Interviewer: The target is a HicA-family addiction module toxin from the Parcubacteria group, possibly just one domain: MPKLPIINSRQMVGVLKKFGFVELRHKSSSHLMLKHPDGRWTIVPIHGGRDIPKGTLKSILKATDISLEDLIKNL

The starting binder is a nanobody: QVQLQESGGGLVQAGGSLRLSCAASGTLSNIVAVGWYRQAPGKERELVAGIMRVGLIWYADSVKSRFTISRDNAKNTVYLQMNSLKPEDTAVYYCAAFEGSGRRPSYWGQGTQVTVSS

Predicted starting complex, target first:
């Protein structure tokens, strides 16, 4: 299994968009909702470009059904 | 299998408060998120608050600052505290639990009616 990368919220959002997720933008939010037309959703923290904690990254990948390999390939 | 049971709905005057509960049972190890949805008569069901297993929380703008989602892991229960209620909050409120790995459909509770009188 490849190692979890160190990525920020901008990179995570970019990958999510490649897999068909769409931002639900709201005024003044520190957490960003992304939704897929098939009903999947996840929340991504957007704290000043900081790296996403590894536990949070794992949970996002699980909620969105994106493999670690696909994440890395689409960075 | 996951079963969800909502409770705590009722009739309340505008400006009042209610606390909804969503008790979960069954095999919960794969649940990654819980959402509270509402559906007003003649309208589509909408997500109003979500909480991920890792503690990330989101609110729709229409309920932000008035509603608070929380969970009690010992009771396998997710709560929605609803303060400063308005007549436009009147709806059937549903909780839904999400498994990862792209599973559809999500598990849904039966719904609980919230009615806010002016």
């Amino acid at each position: 299994m490849p190692k979890l990368p160190i990525i920020n919220s901008r990179q995570m959002v970019g990958v999510l968009k490649k897999f068909g997720f769409v931002e639900l933008r709201h005024k003044s939010s520190s957490h960003l909702m992304l939704k897929h037309p098939d009903g999947r959703w996840t929340i991504v923290p957007i704290h000043g470009g900081r790296d996403i904690p590894k536990g949070t990254l794992k949970s996002i990948l699980k909620a969105t059904d994106i493999s670690l390999e696909d994440l890395i390939k689409n960075l | 299998q996951v079963q969800l049971q909502e409770s705590g709905g009722g009739l309340v005057q505008a400006g009042g408060s209610l606390r909804l509960s969503c008790a979960a049972s069954g095999t919960l190890s794969n649940i990654v998120a819980v959402g509270w949805y509402r559906q007003a008569p003649g309208k589509e069901r909408e997500l109003v608050a979500g909480i991920m297993r890792v503690g990330l929380i989101w609110y729709a703008d229409s309920v932000k600052s008035r509603f608070t989602i929380s969970r009690d892991n010992a009771k396998n229960t997710v709560y929605l505290q609803m303060n400063s209620l308005k007549p436009e909050d009147t709806a059937v409120y549903y909780c839904a639990a999400f498994e990862g790995s792209g599973r559809r459909p999500s598990y849904w509770g039966q719904g609980t009616q919230v009615t806010v009188s002016s």

Where do they meet?

Designer: All structures and outcomes here are computed, and none is measured. Numbering runs sequentially along each chain, with no antibody scheme. The site spans the target's strands, including His31, Met33, Trp41 and Ile43, and a helix bearing Ser59, Lys62 and Ala63. The binder's CDR2 covers both, while its Ala33, Tyr37, Leu47 and Phe98 surround target Trp41.

Interviewer: What does the opening round, L56H/S101H, do?

Designer: It is predicted to be deleterious. Binder Leu56 in CDR2 rests on target His31, Ile43 and Pro45, while Ser101 in CDR3 only grazes target Lys62 and Asp65. The variant cannot be placed reliably. A polar ring may suit Leu56's largely nonpolar patch poorly, but either change could be responsible.

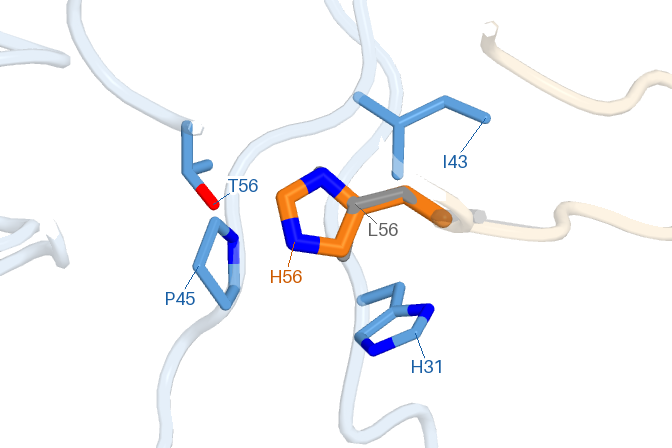
L56H overlaid on the parent pose near target His31, Ile43 and Pro45, with the old side chain gray, the new orange and target residues blue. In every panel, a dashed line is a polar contact in that particular model; a bond that most other predictions lack is treated as absent in the text.

Interviewer: And V34I?

Designer: This is predicted to be deleterious too. Binder Val34 in CDR1 hardly reaches target Trp41, yet one extra carbon leaves the binding mode uncertain. The contacts don't explain why.

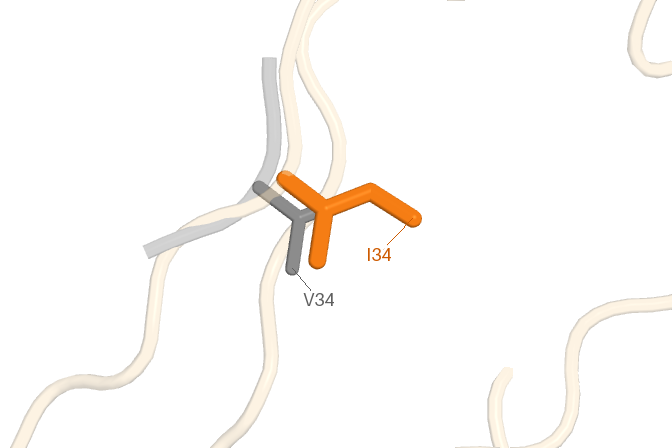
V34I, with no target residue close enough to draw.

Interviewer: What about N30Q/W58L?

Designer: The pair is predicted to be deleterious, with no dependable complex. Binder Asn30 in CDR1 merely brushes target Lys62, but Trp58 in CDR2 lies across target His26, Met33 and Ile43. Leucine probably covers less of that surface, though its effect isn't isolated.

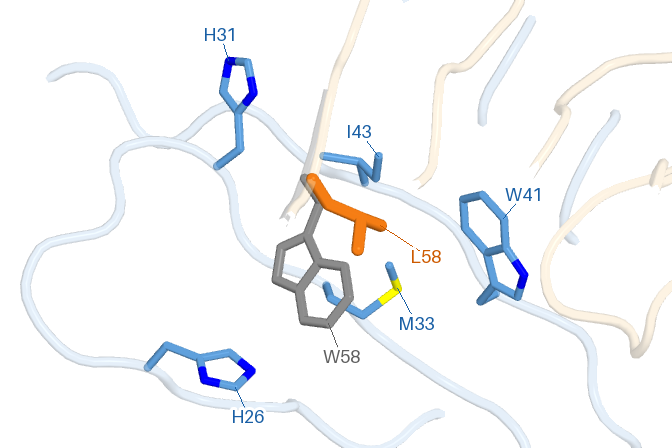
W58L overlaid on the parent pose near target His26, Met33 and Ile43.

Interviewer: How does L56N/G102K fare?

Designer: It is predicted to be deleterious, and the placement becomes unclear. Polar asparagine may be a poor substitute for binder Leu56 against target Ile43 and Pro45. In CDR3, Gly102 skims target Asp65, and lysine's opposite charge doesn't rescue the pair.

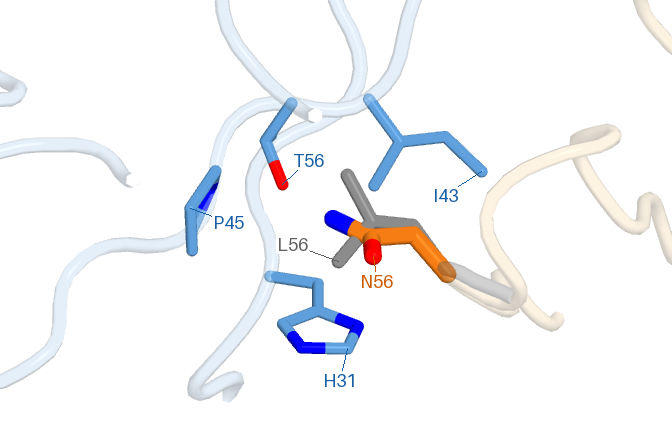
L56N overlaid on the parent pose near target His31, Ile43 and Pro45.

Interviewer: And V32T/F98W?

Designer: Together they are predicted to be deleterious. Binder Val32 in CDR1 sits against target Lys62 and Ala63, and Phe98 in CDR3 against target Trp41. Afterwards, no trustworthy arrangement emerges. Threonine adds polarity to one contact and tryptophan adds bulk to the other, so either might interfere.

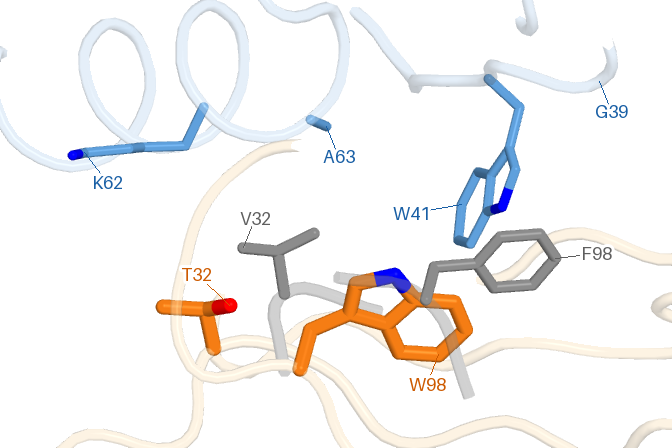
V32T/F98W near target Trp41, Lys62 and Ala63.

Interviewer: What happens with S29D?

Designer: That change is predicted to be neutral, so the parent sequence stays. Binder Ser29 in CDR1 is at the fringe of target Lys62. Aspartate could in principle pair with lysine, but it makes no lasting contact.

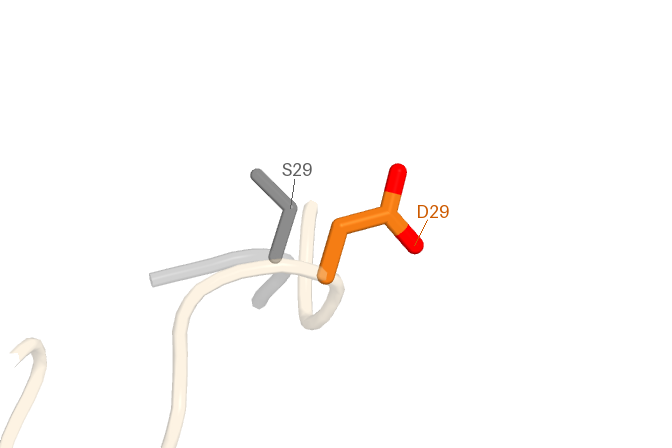
S29D, with no target residue close enough to draw.

Interviewer: What about S101F/R104Y?

Designer: The combination is predicted to be deleterious. Both binder positions are peripheral, Ser101 near target Lys62 and Asp65, and Arg104 near target Asp38 and Arg40. With two aromatic rings there, the model settles on no clear pose. They may suit this charged edge poorly.

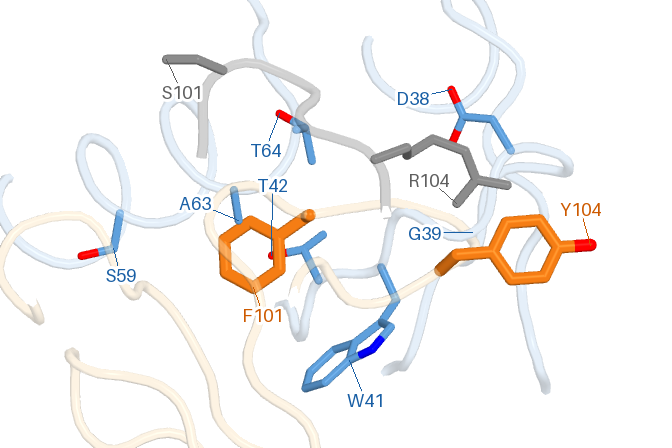
S101F/R104Y overlaid on the parent pose near target Asp38, Trp41 and Ala63.

Interviewer: And G102R?

Designer: It is predicted to be deleterious. Binder Gly102 only just reaches target Asp65, and although arginine offers a complementary charge, the variant has no reliable placement. The contacts leave the cause open.

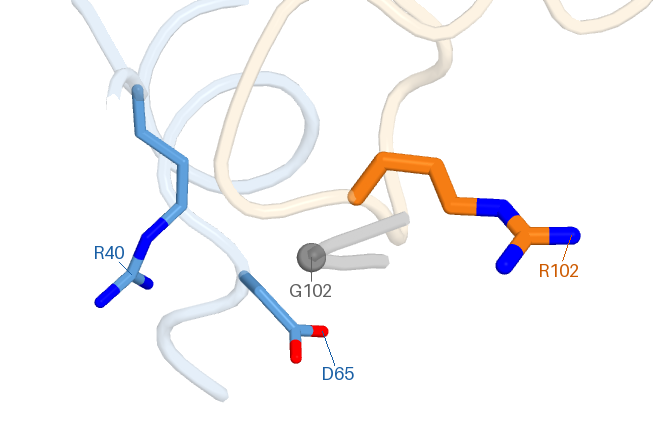
G102R overlaid on the parent pose near target Arg40 and Asp65.

Interviewer: How about G102R/S106D?

Designer: This is predicted to be strongly beneficial and becomes the parent sequence. Binder Arg102 now lies against target Asp65 and hydrogen-bonds to it through its own backbone, although binder Asp61 loses its hydrogen bond to target His26. Binder position 106, in CDR3, has no stable target contact before or after. Still, S106D is all that separates this round from the previous one, so it matters alongside Arg102. It may balance the loop's positive charge or influence its shape.

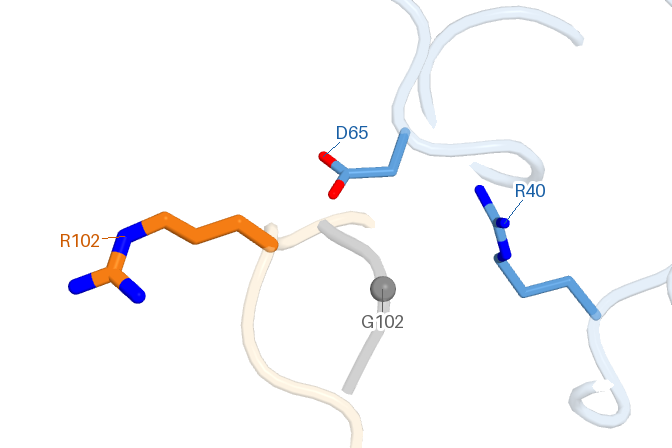
G102R near target Arg40 and Asp65.

Interviewer: What does W58M/R104I do to that parent sequence?

Designer: It is predicted to be strongly deleterious, leaving the complex ill-defined. In the parent sequence, binder Trp58 covers target Leu24, Met33 and Ile43, and Arg104 leans on target Arg40. Methionine, like leucine earlier, lacks tryptophan's broad flat face, but R104I may share the blame.

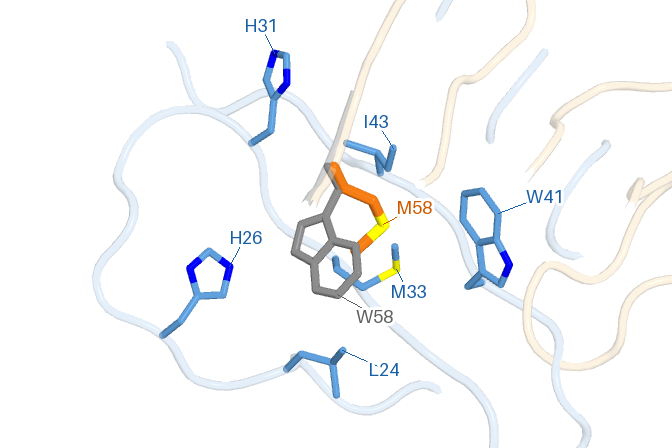
W58M overlaid on the parent pose near target Leu24, Met33 and Ile43.

Interviewer: And N30S/G35N?

Designer: These CDR1 changes are predicted to be strongly deleterious, with no credible pose. Binder Asn30 makes only glancing contact with target Lys62, as does Gly35 with target Trp41. A side chain replacing glycine might crowd that tryptophan, though this is conjecture.

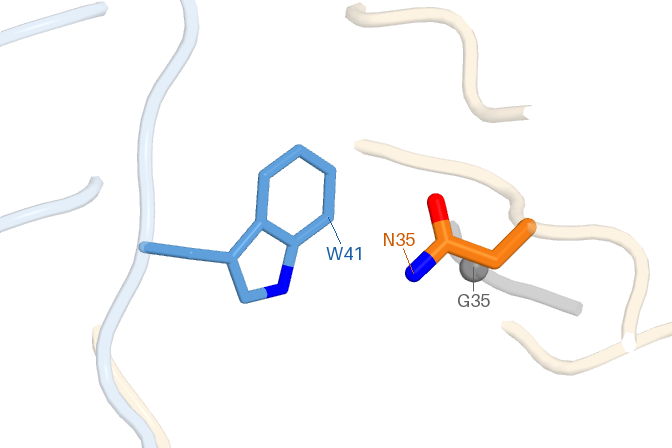
G35N near target Trp41.

Interviewer: What about A33T?

Designer: On its own it is predicted to be strongly beneficial, and it is carried forward. Binder residue 33 in CDR1 presses against target Trp41 both before and after. Threonine adds a methyl and a hydroxyl, which may fill the space beside the ring better, but no new contact accounts for the size of the gain.

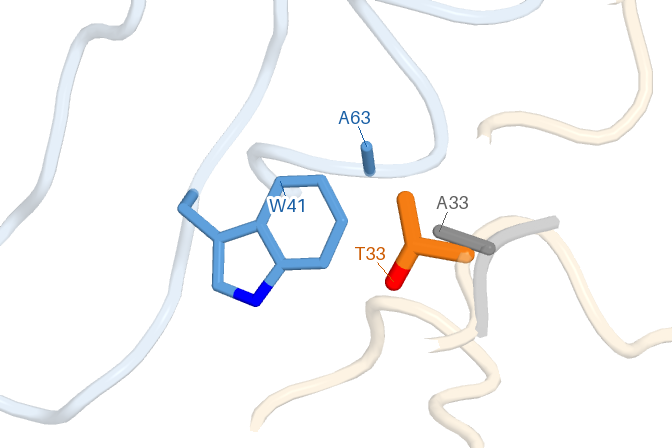
A33T near target Trp41 and Ala63.

Interviewer: And F98S/R104S?

Designer: The pair is predicted to be beneficial and joins the parent sequence. By now binder Phe98 scarcely meets target Trp41, and Ser98 has no persistent contact. Binder Arg104 has drifted off the target, whereas Ser104 nestles against target Arg40. Binder Arg102 also gains a hydrogen bond to the backbone of target Asp65. Less bulk and positive charge may let CDR3 settle, though neither change can be credited alone.

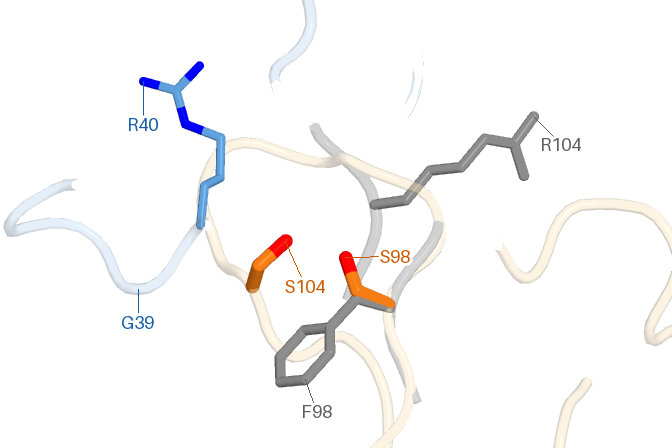
F98S/R104S near target Gly39 and Arg40, with the old binder overlaid on the new pose.

Interviewer: How does L56I/G100L fare?

Designer: It is predicted to be strongly deleterious, and no convincing complex remains. Isoleucine keeps binder Leu56's nonpolar character but branches differently against target His31, Ile43 and Pro45. In CDR3, Gly100 lightly touches target Arg40, Lys62, Ala63 and Asp65, where leucine may not fit.

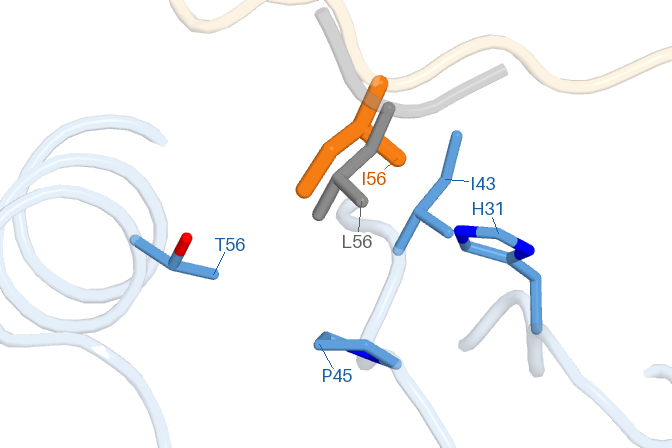
L56I near target His31, Ile43 and Pro45.

Interviewer: And N30H/L56P?

Designer: This round is predicted to be deleterious. Binder His30 grazes target Lys62 much as asparagine does. Binder Pro56 keeps target His31 and Ile43 but loses Pro45, while binder Val54 picks up target Gly55. Proline's shorter reach is a plausible cause, though it isn't isolated.

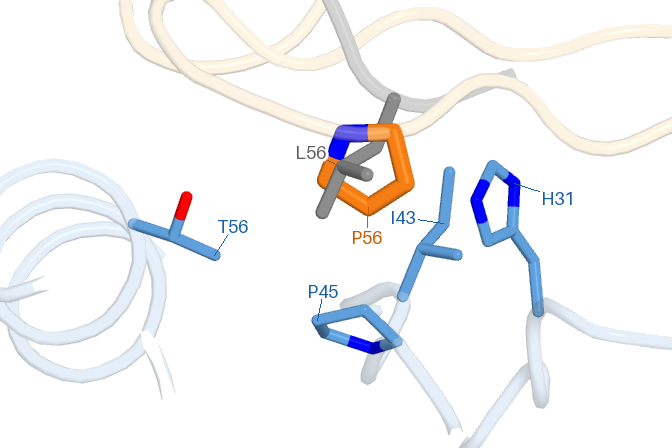
L56P near target His31, Ile43 and Pro45.

Interviewer: What about G50D/L56Y?

Designer: It is predicted to be strongly deleterious, and the binder sits differently. Binder Gly50 in CDR2 lies just within reach of target Trp41 and Ile43, whereas Asp50 forms a salt bridge with target Lys35. Binder Tyr56 leaves leucine's patch for target Met33. Added charge and bulk probably disrupt the original fit, and the salt bridge doesn't compensate.

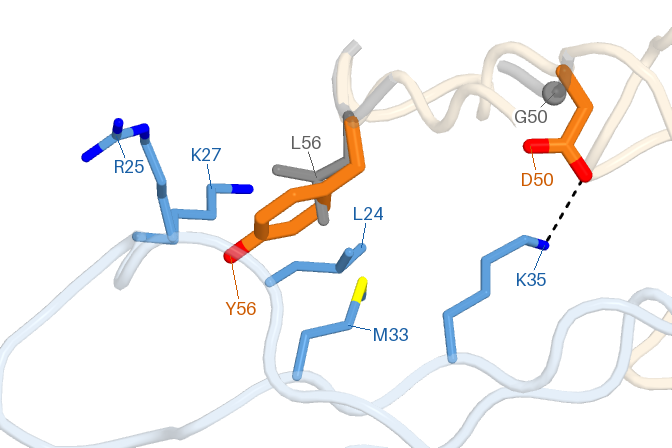
G50D/L56Y near target Met33 and Lys35, with the old binder overlaid on the new pose.

Interviewer: Which design is best overall?

Designer: The one carrying A33T/F98S/G102R/R104S/S106D, which is predicted to be far better than the start and has a confidently modelled interface: QVQLQESGGGLVQAGGSLRLSCAASGTLSNIVTVGWYRQAPGKERELVAGIMRVGLIWYADSVKSRFTISRDNAKNTVYLQMNSLKPEDTAVYYCAASEGSRRSPDYWGQGTQVTVSS

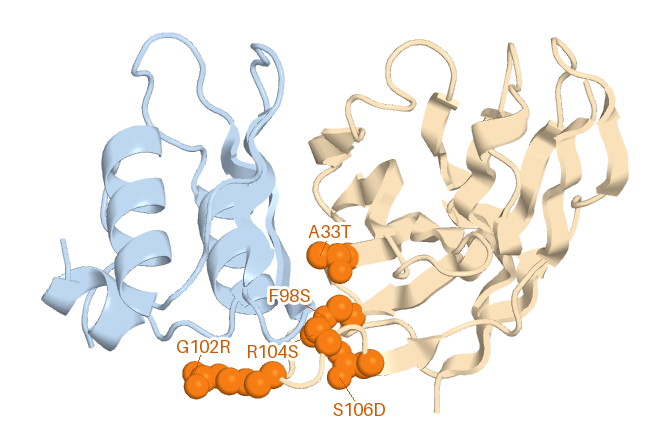
The final complex, with the target pale blue, the binder pale orange and the changed side chains as orange spheres.

Interviewer: So what does this target want from a binder?

Designer: The predictions favor a largely nonpolar CDR2 surface. Binder Met52 and Val54 meet the target's helix, Leu56 covers target His31, Ile43 and Pro45, and Trp58 spans target Leu24, His26, Met33 and Ile43. Binder Ile57 adds a backbone hydrogen bond to target His31. Around target Trp41, they favor the binder's small Thr33, nonpolar Leu47 and hydrogen-bonding Tyr37, with binder Val32 against target Lys62 and Ala63 nearby.

In CDR3, they favor serines at 98 and 104, taken together, and Arg102 accompanied by Asp106. That arginine forms a salt bridge with target Asp65, despite lying close to the like-charged target Arg40.

They disfavor V34I and G102R without its partner. Replacing binder Leu56 or Trp58, or enlarging Gly35, Gly50, Gly100 or Ser101, also looks best avoided, although that evidence comes entirely from paired changes.